How can a binder cover greasy side chains when charged ones lie right beside them? That is the problem at this largely helical site on a DUF5329 domain-containing protein from Gammaproteobacteria. All structures and binding outcomes here are computed rather than measured.

Target: MKRLIALFSLLVSVSVLADTQDEVDHLIEFVNNTQCQYERNGNIHNGVEATEHIMKKADYYADDIKTAEDFIAYSATKSLMSRKHYKVHCEGQPTIKSSEWLLTELSRYREQAH

Starting nanobody: QLQLVESGGGLVQAGGSMRLSCAASRNIFYITMGWHRQAPGKQRELVAKIWLVITSYADSVKGRFTISRDNTKNTVYLQMNSLKVEDTAVYYCAAYDYKYDKTYWGQGTQVTVSS

Structure prediction before any mutation:
């Protein structure tokens, strides 16, 4: 008895790589302009200082970054030295991880583009 | 590895405008790019930097110069407006590679501002 494997046809977006550069540019503007506090290894930074640190990490890992999610993972998620996750403190909100903060904004940005 | 070629320099009258270009031999999207200049008898000084949408400028050029990039061409620009005689220098494109702790330089392009 031959098993017929049904292949589901998925609608494949021809824009799978639809402008990772635009998404990364948006995330960086979002960080640079934030009024929230960015925490690295227990130290508090403003948005401009956070952007400078993210810049250096993204430059370092440039060959590994293919998507906006990769950008977040490699440049804005955690310290390699301490393994501590970066955190964000926004007035009137619970503390969250930098990765969660940026993934949420990425989703919001993508919803606007559709 | 990474090669940078400047163009667009030349002679311009004070108060004029000029645009410099820097073509990179490979993708520069995550790389910090900059323009430096060196006047005769002076040290090379930073003029402008760009990373993604983030820019910064030396105080002496703020409001007159604009750094920008076109990632589809791997090219960085320096738009120079309201040029002054003191802007006369050789202008160098730079790429700052933090992974290898190295700065790549172009050969430079002369800008001469006449009064």
């Amino acid at each position: 008895m031959k098993r017929l494997i049904a292949l589901f046809s998925l609608l494949v977006s021809v824009s799978v790589l639809a402008d990772t550069q635009d998404e990364v540019d948006h995330l960086i503007e979002f960080v640079n302009n934030t009024q929230c506090q960015y925490e690295r290894n227990g130290n508090i930074h403003n948005g401009v200082e956070a952007t400078e640190h993210i810049m250096k990490k993204a430059d370092y890992y440039a060959d590994d970054i293919k998507t906006a999610e990769d950008f977040i993972a490699y440049s804005a998620t955690k310290s390699l030295m301490s393994r501590k996750h970066y955190k964000v403190h926004c007035e009137g909100q619970p503390t969250i991880k930098s990765s969660e903060w940026l993934l949420t904004e990425l989703s919001r940005y993508r919803e606007q583009a559709h | 590895q990474l090669q940078l070629v400047e163009s667009g320099g030349g002679l311009v009258q004070a108060g004029g405008s000029m645009r410099l270009s820097c073509a990179a031999s490979r993708n520069i999207f995550y790389i910090t790019m900059g323009w430096h200049r060196q006047a005769p008898g002076k040290q090379r000084e930073l003029v402008a930097k760009i990373w993604l949408v983030i820019t910064s400028y030396a105080d002496s050029v703020k409001g007159r110069f604009t750094i920008s990039r076109d990632n589809t061409k791997n090219t960085v620009y320096l738009q120079m407006n309201s040029l002054k005689v003191e802007d006369t220098a050789v202008y160098y494109c730079a790429a700052y590679d933090y992974k290898y702790d190295k700065t790549y330089w172009g050969q430079g392009t002369q800008v001469t501002v006449s009064s």

Numbering runs sequentially along each chain, not by an antibody scheme. Mutations are always in the binder, within its loops CDR1, CDR2 and CDR3. Each step modifies the reference, the best design so far.

Q: Thr32 grazes target Met55 and Asp59, Val53 meets target Asp25 and Glu29, and Lys99 rests on target Tyr60. Would lysine in place of Thr32, tyrosine in place of Val53 and isoleucine in place of Lys99 be a gain or a loss for binding?

A: A large predicted loss. No reliable pose emerges, and with all three loops changed, the cause stays open.

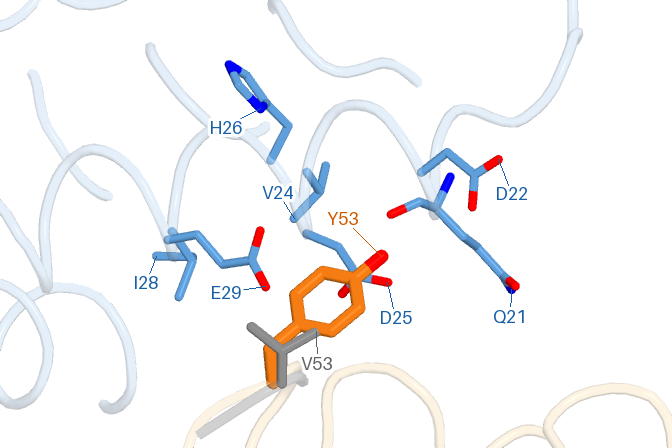
Tyrosine (orange) in place of Val53 (gray), overlaid on the reference pose near target Asp25 and Glu29 (blue). The close-ups each come from a single predicted structure, whose polar contacts are dashed; some don't hold up in repeat predictions, and the text doesn't count them.

Q: Ile31 in CDR1 brushes target Asp59. With threonine in place of both Ile31 and Val53, and arginine in place of Lys99, does the binder hold on any differently?

A: Yes, it is predicted to lose some hold. Thr53 hydrogen-bonds to target Glu29, and Arg99 to the backbone of target Tyr60. These bonds may not repay the cost of taking polar groups out of water.

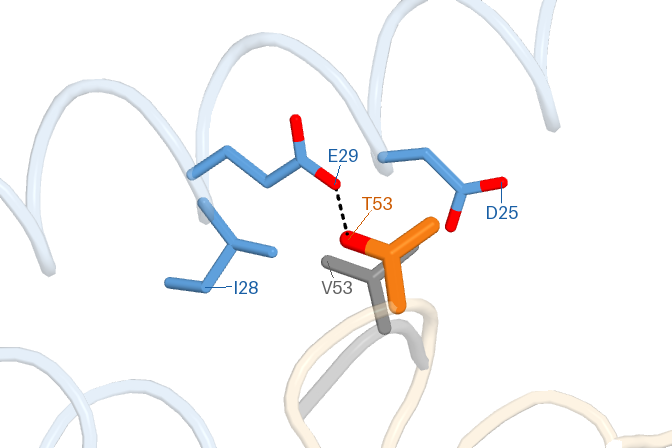
Threonine in place of Val53, beside target Asp25, Ile28 and Glu29.

Q: Tyr30 in CDR1 lies against target Ala58, Ala62, Ile65 and Phe71. Tyr98 in CDR3 contacts target Lys56 and Asp59, with a backbone hydrogen bond to the latter. Is binding lost with threonine in place of Tyr30 and lysine in place of Tyr98?

A: Yes, predicted binding declines sharply, and the pose is uncertain. Threonine may be too small to cover that hydrophobic patch, and target Lys56 may repel the lysine.

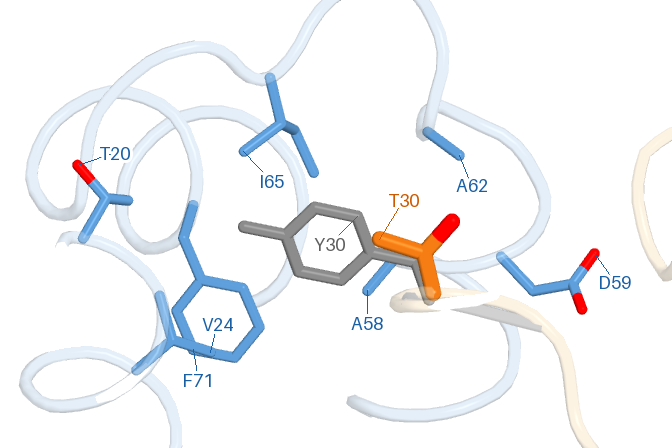
Threonine in place of Tyr30, overlaid on the reference pose near target Ala58, Ala62 and Ile65.

Q: Trp51 in CDR2 touches the target's Ile28, Ile54, Met55 and Phe71. With arginine in place of both Tyr30 and Lys99, and tyrosine in place of Trp51, does the binder attach better?

A: No, it is predicted to attach far less well, with no dependable pose. A charge at position 30 probably suits its nonpolar neighbors poorly.

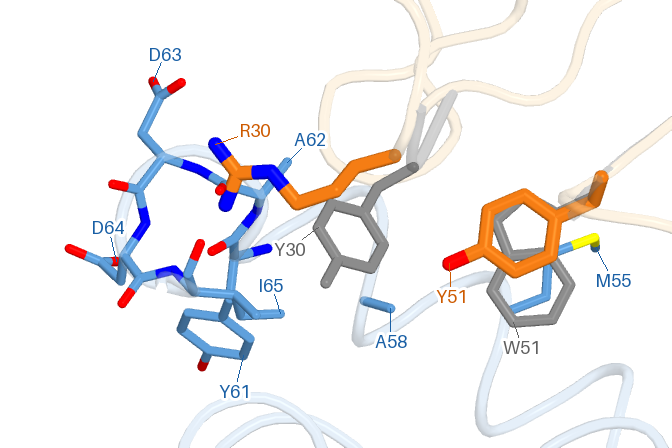
Arginine in place of Tyr30 and tyrosine in place of Trp51, overlaid on the reference pose near target Met55 and Ala62.

Q: Do glutamine in place of Tyr98 and tyrosine in place of Lys99, where CDR3 meets target Lys56, Asp59 and Tyr60, disrupt association?

A: Yes, modelled association is badly disrupted. There are no trustworthy contacts to explain why.

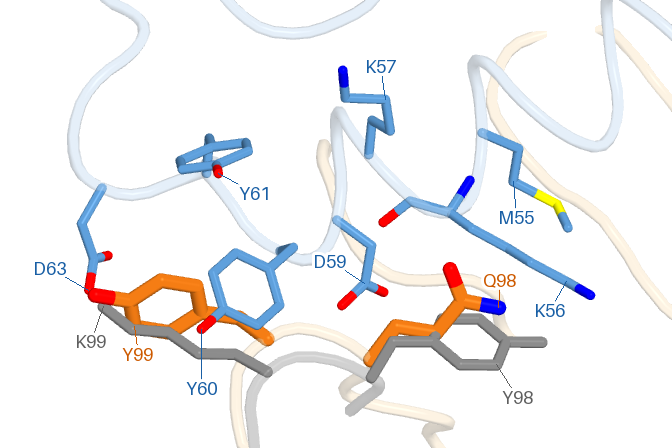
Glutamine in place of Tyr98 and tyrosine in place of Lys99, overlaid on the reference pose near target Lys56 and Tyr60.

Q: Leu52 in CDR2 sits on target Val24 and Ile28. With arginine in place of Trp51, phenylalanine in place of Leu52 and methionine in place of Tyr98, is binding tighter or looser?

A: Neither; predicted binding is about the same. Phe52 also reaches target Met55 and Ala58, but Arg51 keeps only target Met55, and Met98 only target Asp59. Gains and losses may cancel.

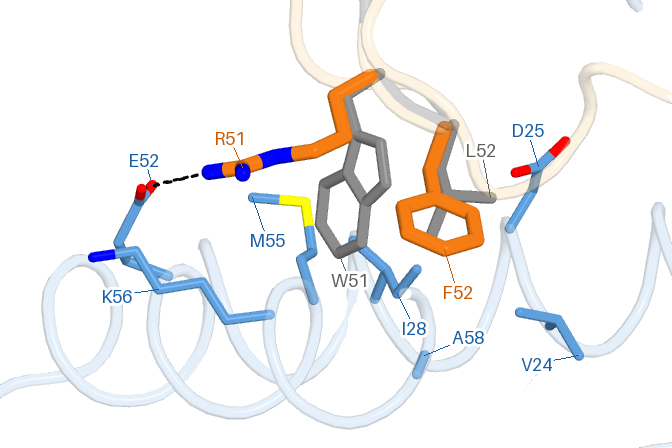
Arginine in place of Trp51 and phenylalanine in place of Leu52 near target Ile28 and Met55, with the old binder overlaid on the new pose.

Q: The binder's Ile54 contacts target Ile28, Asn32 and Thr51, while Asp97 lies near the like-charged target Asp59. Would aspartate in place of Ile54 and lysine in place of Asp97 be a gain or a loss?

A: A large predicted loss, without a settled pose. Burying an acid against target Ile28 could outweigh any benefit from reversing the charge at 97.

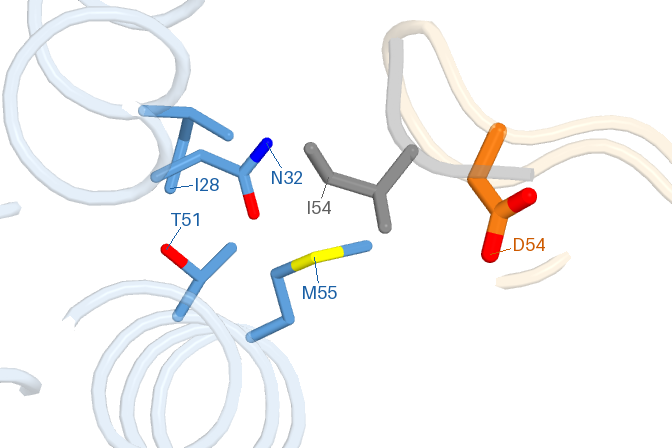
Aspartate in place of binder Ile54, beside target Ile28, Asn32 and Thr51.

Q: Phe29 in CDR1 leans on target Gln21 and Val24. With valine in place of Phe29, phenylalanine in place of Tyr30 and leucine in place of Val53, does the binder hold on differently?

A: Yes, it loses much of its predicted hold and cannot be placed reliably. All three replacements are hydrophobic, which suggests that greasiness alone is not enough.

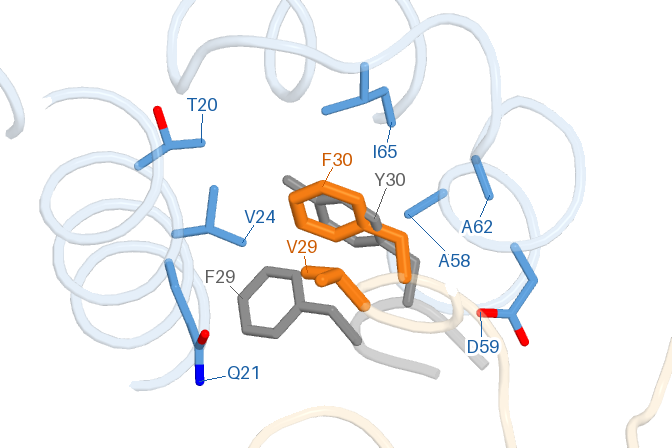
Valine in place of Phe29 and phenylalanine in place of Tyr30, near target Gln21, Val24 and Ile65.

Q: Is binding lost with tryptophan in place of Phe29 and phenylalanine in place of binder Ile54, which touch target Val24 and Ile28 respectively?

A: Yes, computed binding falls steeply, leaving the pose in doubt. Either larger ring might crowd the target helix.

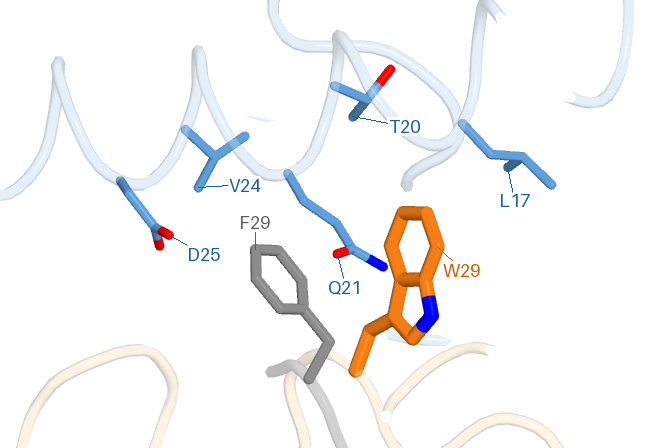
Tryptophan in place of Phe29, near target Gln21, Val24 and Asp25.

Q: With phenylalanine in place of Trp51, next to target Met55, and arginine in place of Val53, next to target Asp25 and Glu29, does the binder attach better?

A: No, it is expected to attach less well. Arginine could in principle pair with those acids, but no credible pose supports this or explains the decline.

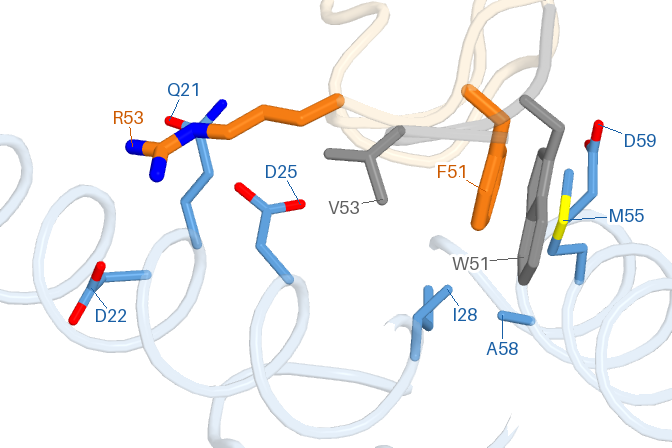
Phenylalanine in place of Trp51 and arginine in place of Val53, near target Asp25 and Met55.

Q: Phe29, Asp97 and Lys99 face target Val24, Asp59 and Tyr60 respectively. Do tryptophan in place of Phe29, methionine in place of Asp97 and leucine in place of Lys99 disrupt association?

A: Yes, predicted association suffers greatly, and no clear pose remains. Trp29 now appears in two heavy losses, making it a suspect, though it is never tested alone.

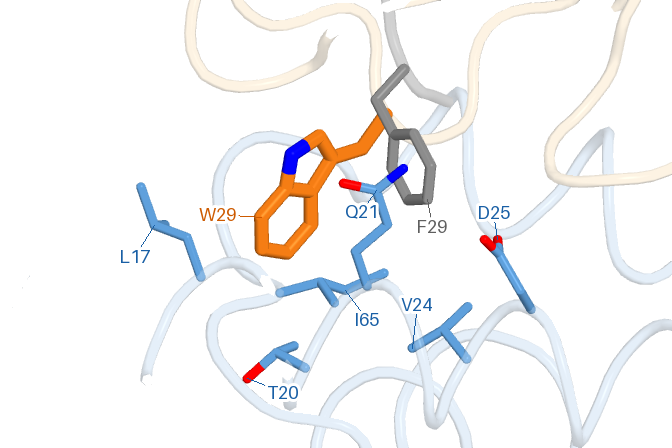
Tryptophan in place of Phe29, near target Thr20, Val24 and Ile65.

Q: The binder's Tyr30, Leu52 and Ile54 together cover target Ile65, Val24 and Ile28. With arginine in place of Tyr30, threonine in place of Leu52 and valine in place of Ile54, does it bind more tightly or more loosely?

A: Far more loosely, by prediction. The pose is unreliable, but each mutation plausibly removes some hydrophobic cover.

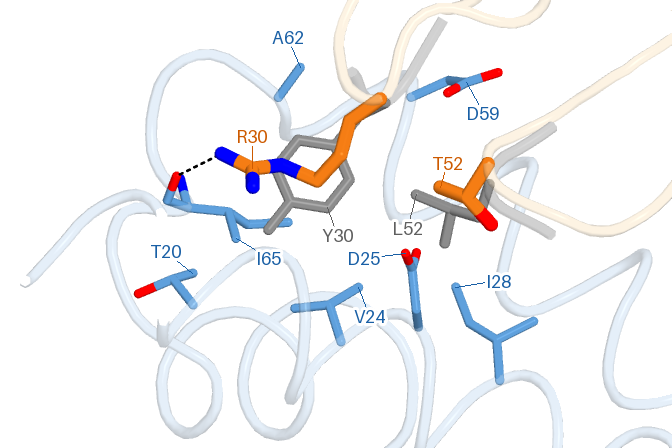
Arginine in place of Tyr30 and threonine in place of Leu52, near target Val24, Ile28 and Ile65.

Q: Trp51 sits in the hydrophobic patch around target Met55, and Asp97 near target Asp59. Would glutamine in place of Trp51 and asparagine in place of Asp97 be a gain or a loss?

A: A large predicted gain, and this variant replaces the starting design as the reference. Gln51 lies against target Met55 and hydrogen-bonds to its backbone, while neutral Asn97 just skims target Asp59. Leu52 now reaches target Met55 and Val53 target Ile28, though Tyr30 leaves target Phe71. The new bond and relief of charge repulsion may both help, but their shares cannot be separated.

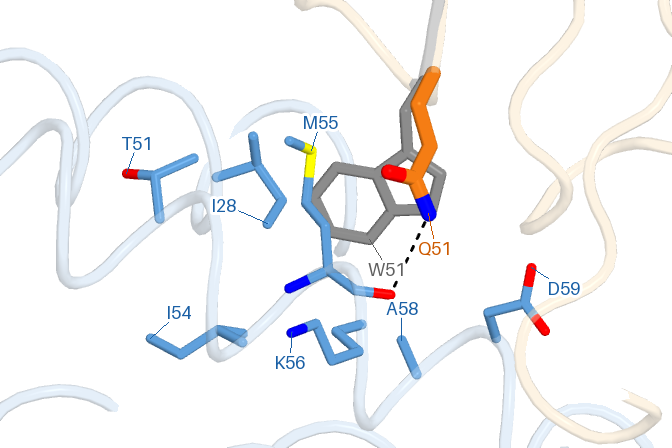
Glutamine in place of Trp51, near target Ile28, Met55 and Ala58.

Q: Leu52 now touches target Val24, Ile28 and Met55, and Tyr98 target Lys56, Asp59 and Tyr60. With phenylalanine in place of Leu52 and methionine in place of Tyr98, does the binder hold on differently?

A: Not really; the predicted hold is much as before, and the reference stays. Phe52 adds target Ala58, perhaps offset by Met98 missing target Tyr60 and Val53 leaving target Ile28.

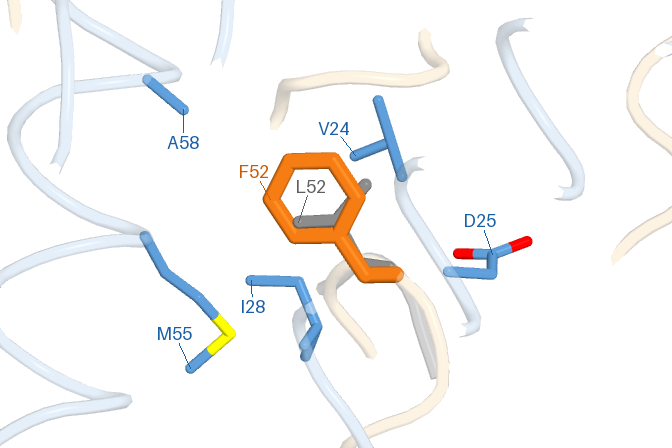
Phenylalanine in place of Leu52, near target Val24, Met55 and Ala58.

Q: Is binding lost with alanine in place of Ile31 and valine in place of Tyr98, both neighbors of target Asp59?

A: No, predicted binding is gained, and both mutations enter the reference. Ala31 still only brushes target Asp59, while Val98 keeps target Lys56 and Asp59 but loses target Tyr60 and the backbone hydrogen bond. The contacts do not explain the gain.

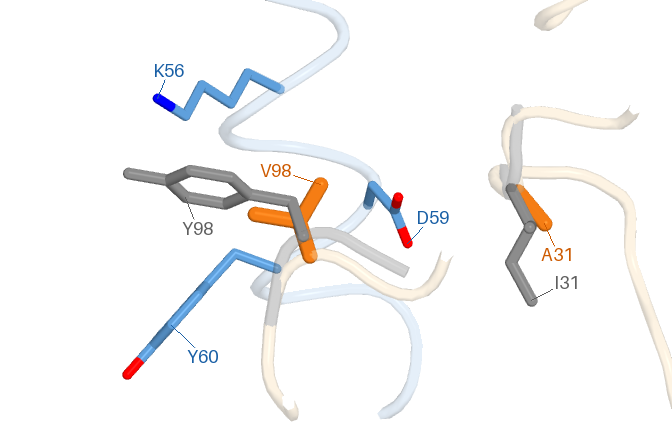
Valine in place of Tyr98 and alanine in place of Ile31, near target Lys56, Asp59 and Tyr60.

Q: Ala31 hardly reaches target Asp59, while Leu52 and Val53 flank target Ile28. With histidine in place of Ala31, phenylalanine in place of Leu52 and isoleucine in place of Val53, does the binder attach better?

A: Yes, it is predicted to attach better, and all three are carried forward. His31 hydrogen-bonds to target Asp59, Phe52 adds target Ala58, and Ile53 retains target Asp25, Ile28 and Glu29. Val98 picks up target Tyr60 and the backbone bond to target Asp59. Since Phe52 appears in two neutral steps, His31 or Ile53 may make the difference.

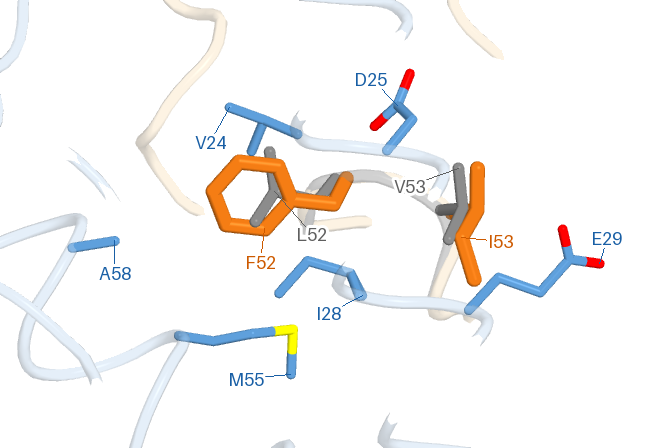
Phenylalanine in place of Leu52 and isoleucine in place of Val53, near target Ile28, Glu29 and Met55.

Q: Phe29 contacts target Gln21, Val24 and Asp25, Gln51 bonds to target Met55, and Val98 spans target Lys56, Asp59 and Tyr60. Do tyrosine in place of Phe29, leucine in place of Gln51 and arginine in place of Val98 disrupt association?

A: Yes, modelled association weakens, so the reference stays. Tyr29 adds hydrogen bonds to target Gln21 and Asp25. However, Leu51 cannot make glutamine's bond, Arg98 brings positive charge near target Lys56, and binder Ile54 leaves target Ile28, Asn32 and Thr51. These costs probably dominate.

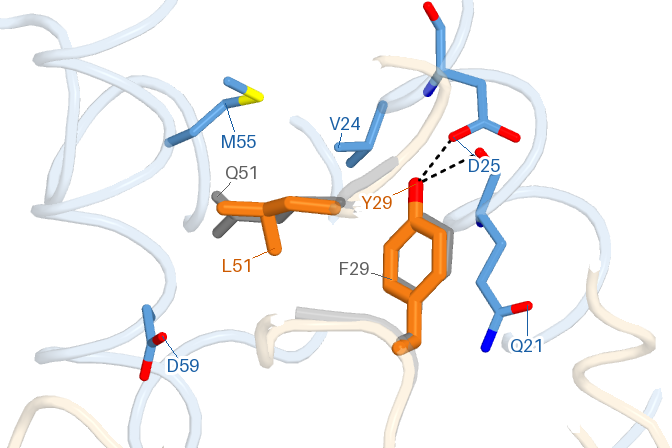
Tyrosine in place of Phe29 and leucine in place of Gln51, near target Gln21, Asp25 and Met55.

Q: Lys99 rests on target Tyr60, while Thr103 in CDR3 makes no lasting target contact. With arginine in place of Lys99 and aspartate in place of Thr103, is binding tighter or looser?

A: Neither; predicted binding is similar, and the mutations are not kept. Arg99 still meets target Tyr60 and Asp103 finds no steady partner, so the interface probably changes little.

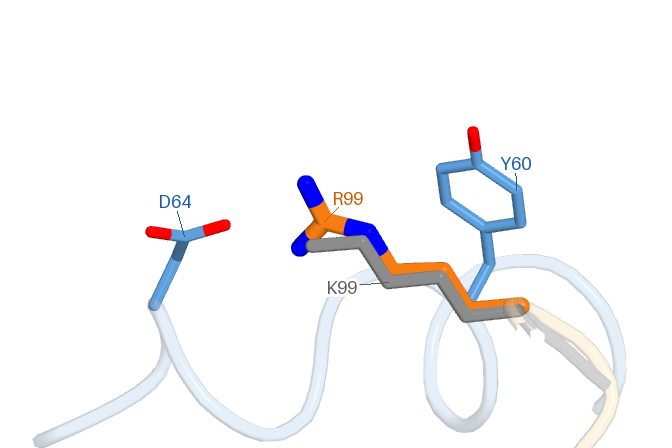
Arginine in place of Lys99, near target Tyr60 and Asp64.

The best design overall comes from step 16 and is predicted to bind far better than the start, with a confidently modelled interface. It carries His31, Gln51, Phe52, Ile53, Asn97 and Val98.

Final sequence: QLQLVESGGGLVQAGGSMRLSCAASRNIFYHTMGWHRQAPGKQRELVAKIQFIITSYADSVKGRFTISRDNTKNTVYLQMNSLKVEDTAVYYCAAYNVKYDKTYWGQGTQVTVSS

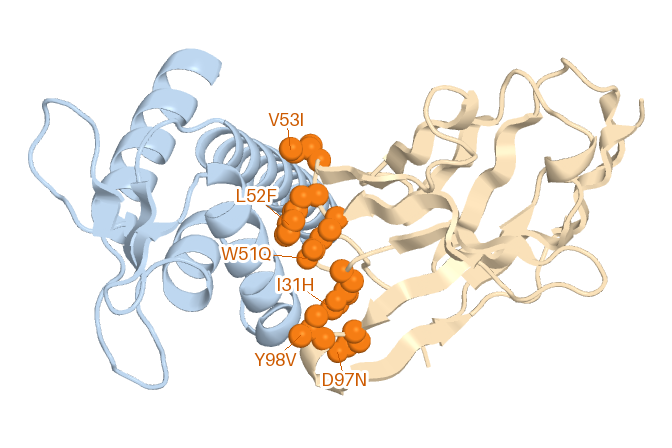
The final complex, with the target pale blue, the binder pale orange and side chains that differ from the start as orange spheres.

The predictions favor hydrophobic cover with a few well-placed polar groups. In CDR1, that means aromatic Phe29 on target Val24 and Tyr30 on target Ala58, Ala62 and Ile65. In CDR2, it means nonpolar side chains at 52, 53 and 54 around target Ile28. The favored hydrogen-bond donors are glutamine at 51, for the backbone of target Met55, and histidine at 31, for target Asp59. CDR3 fares best with neutral asparagine at 97, compact valine at 98 and lysine or arginine at 99 against target Tyr60. The binder's framework Arg69 adds a salt bridge to target Asp25.

The predictions disfavor charged or smaller residues at binder positions 30 and 54, tryptophan or valine at 29, and like charges beside target Lys56 or Asp59. Extra hydrogen bonds do not guarantee a gain. Because every step combines mutations, each single-position preference remains an inference.